A binder for this site on a bacterial DUF2442 domain-containing protein faces a mixed chemical problem. The target presents aromatic rings, Y57 in a loop and Y70 in a helix, alongside the carboxylates of D53, D66 and E69. Covering a ring is generally favorable, whereas stripping water from a charge is costly unless a partner takes its place.

The target sequence is: MYKIIDVKAADDYKLIVTFENGVIKEYDIKQKLNEWPFELLKNKAYFRAVKVDVGGYGISWNSDIDLSEYELWNNGKSISLA

The starting minibinder, of 66 residues, is: MSRLEKFKAELDELKEELPGNPEFVEYLDSVLKDAEEMEANGINADDFMRKNMKRILRRFYHIKSQ

Computed backbone of the complex, before any changes:
């Protein structure tokens, strides 16, 4: 299991997640935007405020809205940024 | 028992329930190690342990449901 070292909110409700082994995953959160509590992220300023959790075990917008490294790794799409 | 000792004991119980899942064991060991390092460096790990226990339990029950 690889820890998360960086997250960026990108256009079209995409998250760019960098893992400690150098893998970069693109995660599309649009399918979750119709589910509580992720509906709040339709506000783009809220969506952009995502942060990596201490220890890199997940990312969070607040105490109730988060995604684990497990979810991001397994359901993200590997990409190359250059 | 300190909060860190209780946390370790809870993780040990979960590991015993899933003995054939080394990736889960490695995950739990990593979280415990980080909590121990935080406390060793004078950083209060209570919020870290609480947040990660929620994730650990979600993953534990997900694995058991398969």
């Amino acid at each position: 299991m690889y820890k998360i070292i960086d997250v960026k909110a990108a256009d079209d409700y995409k998250l760019i997640v960098t893992f400690e082994n150098g893998v970069i995953k693109e995660y599309d959160i649009k399918q979750k935007l119709n589910e509580w509590p992720f509906e709040l992220l339709k506000n783009k300023a809220y969506f952009r405020a995502v942060k990596v959790d201490v220890g890199g075990y997940g990312i969070s917008w607040n105490s109730d809205i988060d995604l684990s490294e497990y979810e991001l790794w397994n359901n993200g799409k590997s990409i190359s940024l250059a | 028992m300190s909060r860190l000792e209780k946390f370790k004991a809870e993780l040990d119980e979960l590991k015993e329930e899933l003995p054939g899942n080394p990736e889960f064991v490695e995950y739990l060991d990593s979280v415990l190690k980080d909590a121990e390092e935080m406390e060793a460096n004078g950083i209060n790990a209570d919020d870290f342990m609480r947040k990660n226990m929620k994730r650990i339990l979600r993953r534990f029950y997900h694995i058991k449901s398969q």

All structures and binding outcomes here are computed, not measured. Each design is built on, and compared with, the best so far, called the reference. Residues belong to the binder unless assigned to the target.

The first design combines F48M and K54A in helix 3, where F48 rests against target V54 and Y57, and K54 grazes target S63. With these swaps, predicted binding comes out weaker than for the starting reference. M48 keeps only target Y57, A54 has no steady partner, and K51 loses its salt bridge to target D53. Methionine may cover the loop less fully than a ring.

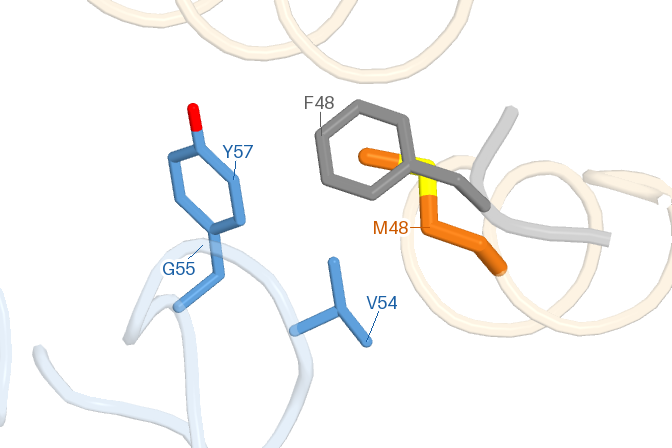
F48M beside target V54, G55 and Y57, with the old side chain gray, the new one orange and target residues blue. Each close-up shows one of several predicted models, with close polar atoms joined by dashes; a bond that most other predictions lack is treated as absent in the text.

V31I and F48A alter two residues that flank target Y57 from helices 2 and 3. Predicted affinity falls far below the reference. No reliable pose emerges, but alanine plausibly leaves a hollow while isoleucine may crowd the ring.

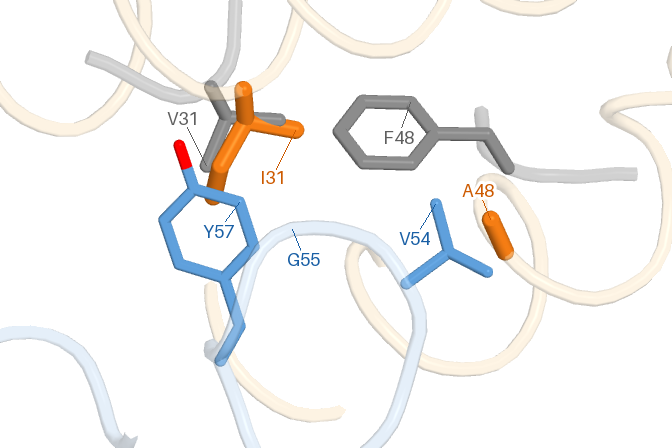
V31I and F48A near target V54, G55 and Y57.

S30L replaces a serine hydrogen-bonded to target Y57, and R59I an arginine that pairs with target E69 and lies against target Y70. This design is predicted to underperform the reference. Its placement is uncertain, although neither hydrocarbon side chain could reproduce the polar bonds of its predecessor.

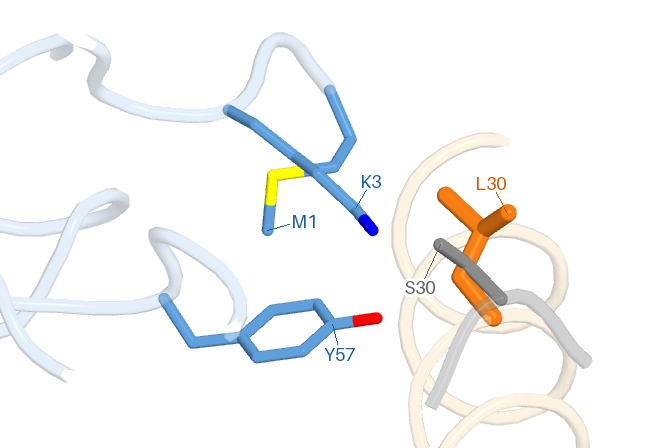
S30L near target M1, K3 and Y57.

K8R changes a helix 1 residue without steady target contact, and E23W a helix 2 residue that brushes target M1. The binder is predicted to bind more strongly and becomes the reference. R8 still has no partner and W23 only skims target M1, so the contacts leave the gain unexplained.

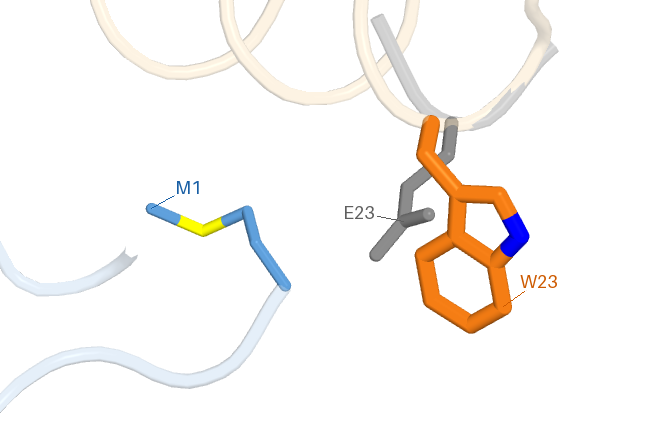
E23W beside target M1.

In helix 3, K51F replaces a lysine bonded to target D53 and S60, while R55S replaces an arginine bridging target D53 and D66. Modelled binding comes out weaker than for the reference. F51 leans on target D53, S55 loses touch, and R59 gives up its salt bridge. D34 and F48 stop packing against target Y57, although W23 gains contacts with target S68, E69 and Y70. Leaving the target's acids unpaired probably outweighs that gain.

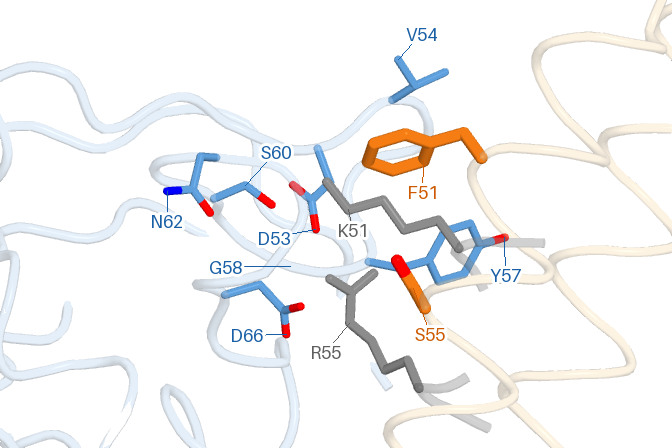
K51F and R55S near target D53, S60 and D66.

E10K in helix 1 and R50K in helix 3 alter residues with no lasting target contact. Predicted affinity increases, and both swaps join the reference. Neither lysine engages the target directly. A more positive binder may suit the acidic site, but neither swap is tested alone.

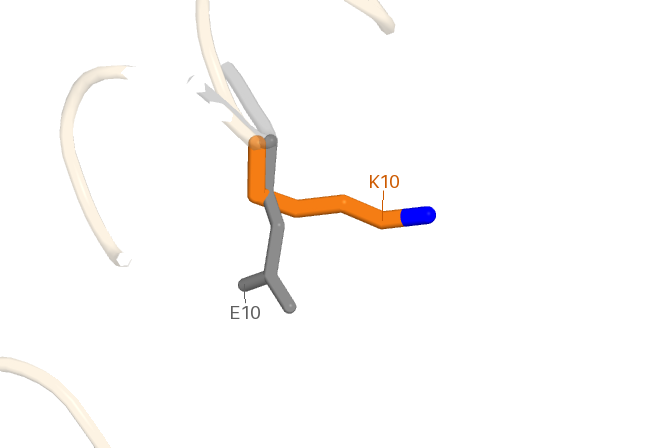
E10K, with no target residue close enough to draw.

F48V shrinks the side chain against target V54 and Y57, and K51G deletes the one bonded to target D53 and S60. The design is predicted to underperform the reference by a wide margin. It has no dependable pose; lost packing, a lost charge pair and glycine's tendency to loosen helices could all contribute.

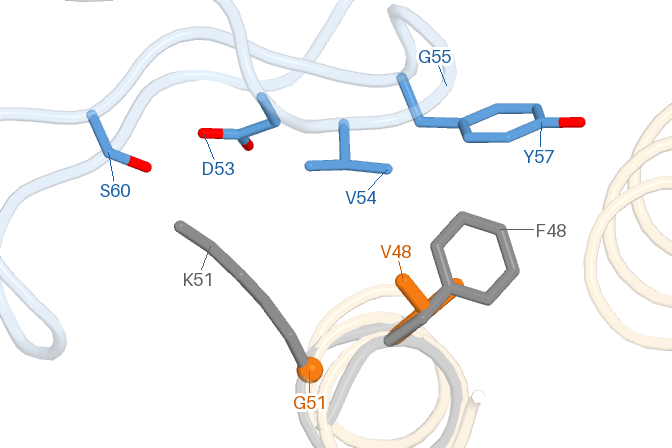
F48V and K51G laid onto the reference pose, near target D53, V54, Y57 and S60.

S30F and R59K revisit the serine on target Y57 and the arginine on target E69 and Y70. This binder is expected to bind far more weakly than the reference. Its position is unresolved. Since lysine preserves the charge, a bulky ring replacing a small hydrogen-bonding group is the likelier cause, though not an isolated one.

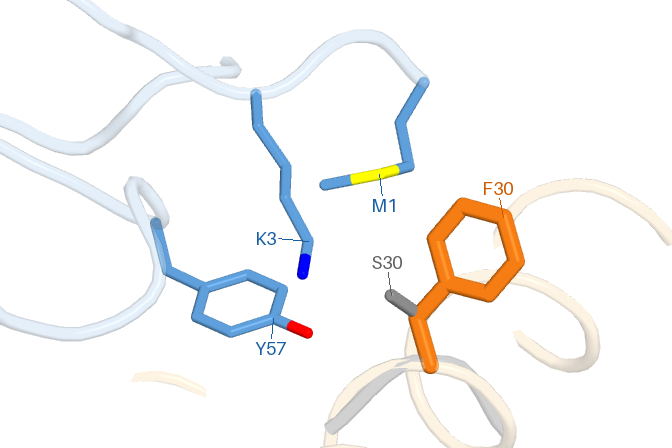
S30F laid onto the reference pose, near target M1, K3 and Y57.

R59K next accompanies R58E, which reverses a charge paired with target D66. Computed binding comes out weaker than for the reference. K59 keeps both of the arginine's partners, but E58 has none. Other contacts rearrange: K50 gains a salt bridge to target D64, while K51 loses its own to target D53. Repulsion between E58 and target D66 is a reasonable explanation.

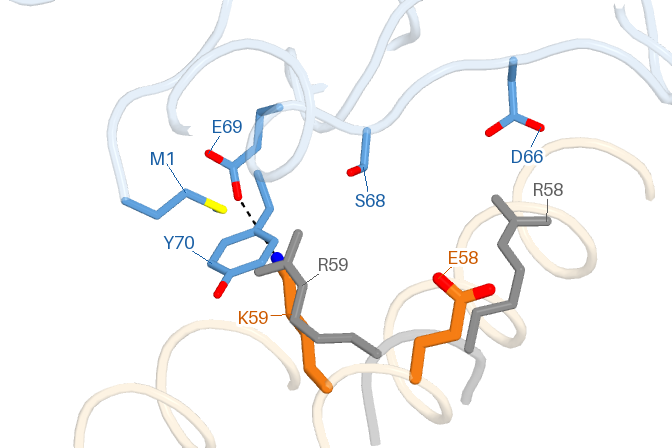
R58E and R59K near target D66, E69 and Y70.

In helix 2, Y27D replaces a ring lying against target M1 and Y57, and K33R a lysine without a steady partner. Predicted affinity drops sharply relative to the reference. R33 stays unengaged, D27 sits near the like-charged target E69, the pose shifts, and R55 loses both salt bridges. Lost packing and repulsion probably act together.

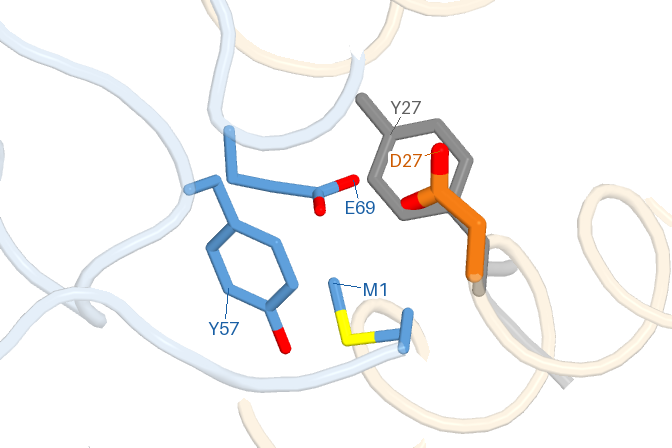
Y27D near target M1, Y57 and E69.

Y27T exchanges the same ring for a small neutral group, while R59H alters the partner of target E69 and Y70. This design is predicted to fall far short of the reference. T27 retains target Y57 but not M1, and H59 retains target Y70 but not the salt bridge. New contacts from W23 to target E69 and from N52 to target Y57 apparently cannot compensate for the shorter reach.

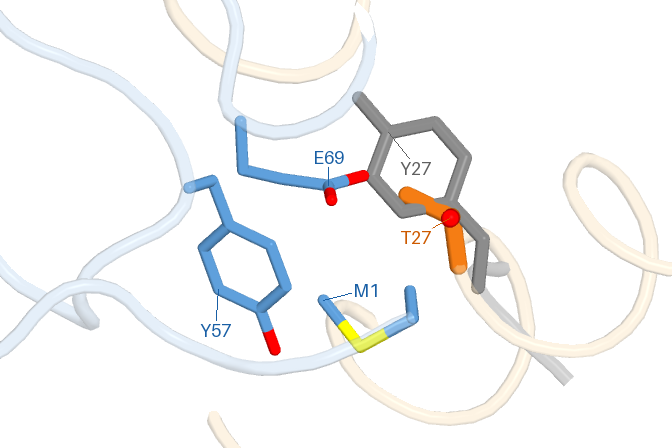
Y27T near target M1, Y57 and E69.

E26V replaces a glutamate hydrogen-bonded to the backbone of target M1, and D34Y an aspartate that pairs with target K3 and hydrogen-bonds to target Y57. The binder is predicted to bind far more weakly than the reference. It cannot be placed with confidence, but tyrosine lacks the charge to complement target K3 and may be too large here.

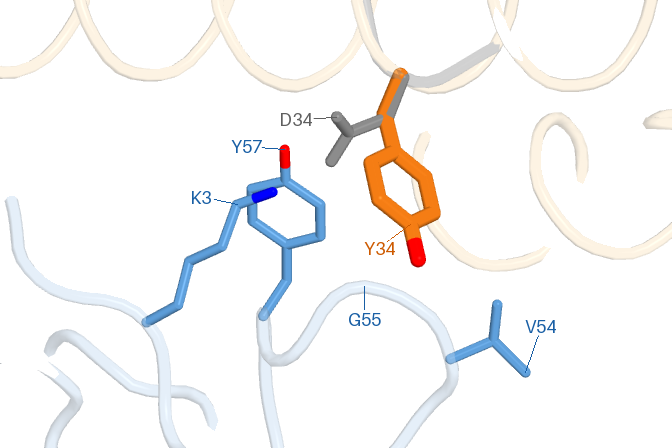
D34Y laid onto the reference pose, near target K3 and Y57.

W23E restores the starting glutamate where tryptophan now rests on target M1, and A40K changes a helix 2 residue without steady target contact. Predicted binding comes out stronger, and this design becomes the reference. Neither new residue holds a contact, and E26 loses its bond to target M1. The contacts do not account for the improvement, though the tryptophan appears dispensable.

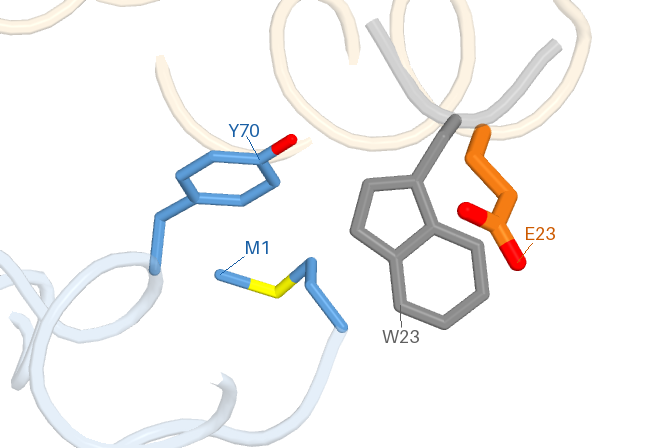
W23E near target M1 and Y70.

R55I removes the arginine that bridges target D53 and D66 and touches target Y57 and S68, while H62F replaces a histidine against target Y70. Predicted affinity roughly matches the reference, which is retained. I55 only grazes target D53, D66 and S68, and F62 scarcely reaches target Y70. The R55 salt bridges may contribute little once the cost of shedding water is paid.

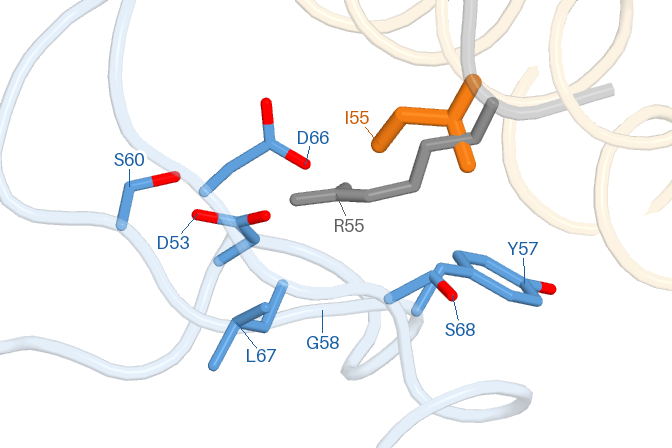
R55I near target D53, Y57, D66 and S68.

E37Q neutralizes a helix 2 residue with no steady partner, and N52D charges a helix 3 residue at the edge of target Y57. The design is predicted to underperform the reference greatly. No trustworthy pose is available, but a new carboxylate near the ring and the target's acids may be poorly tolerated.

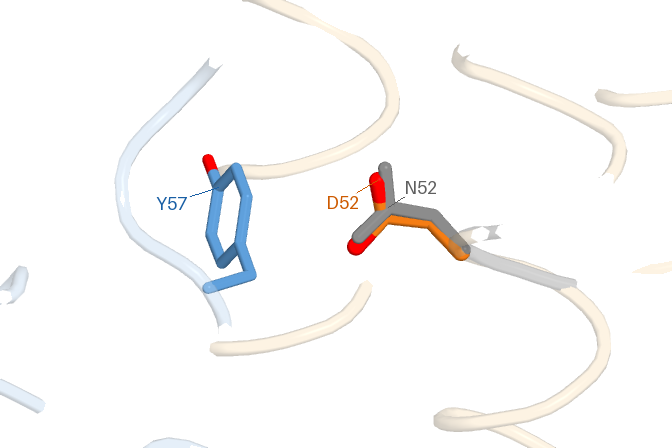
N52D beside target Y57.

V31Y enlarges a valine fitted against target Y57, and R55N shortens the arginine spanning target D53 and D66. This binder is expected to bind far more weakly than the reference. Its pose is uncertain. Because losing R55 is tolerated in the R55I design, crowding at position 31 is the more plausible cause.

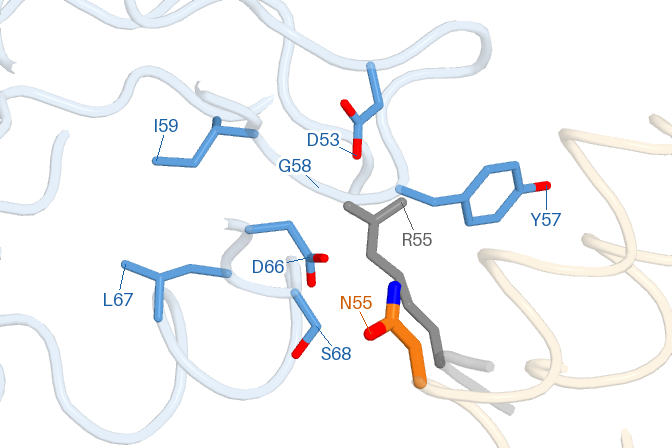
R55N near target D53, Y57 and D66.

The best design overall carries K8R, E10K, A40K and R50K, with position 23 back at glutamate. It has a confidently modelled interface and is predicted to bind far better than the start, although none of these four residues steadily touches the target.

Its sequence is: MSRLEKFRAKLDELKEELPGNPEFVEYLDSVLKDAEEMEKNGINADDFMKKNMKRILRRFYHIKSQ

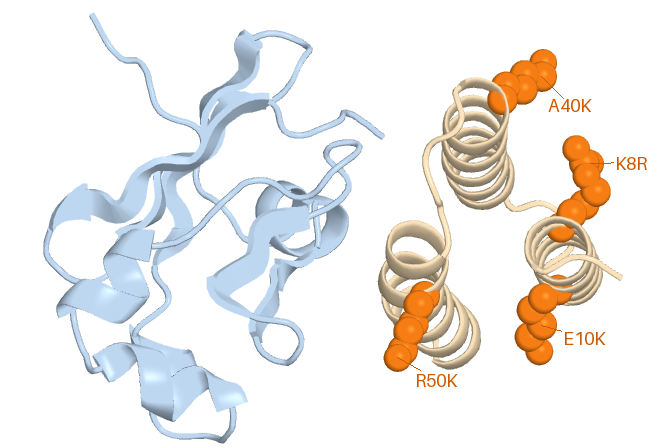
The final complex, with the target pale blue, the binder pale orange and side chains that differ from the start as orange spheres.

The predictions favor a binder that surrounds target Y57 with aromatic side chains at 27 and 48, a small hydrogen-bonding residue at 30, a compact hydrophobic one at 31, and a carboxylate at 34 that also reaches target K3. Along helix 3, they favor positive charges at 51, 58 and 59, facing target D53, D66 and E69 respectively, while 55 and 62 appear more permissive. Added positive charge outside the interface may help. Because the swaps come in pairs, these assignments remain inferences. The changes to avoid, on this evidence, are bulk at 30, 31 or 34, loss of the rings at 27 or 48, and acidic side chains at 27, 52 or 58.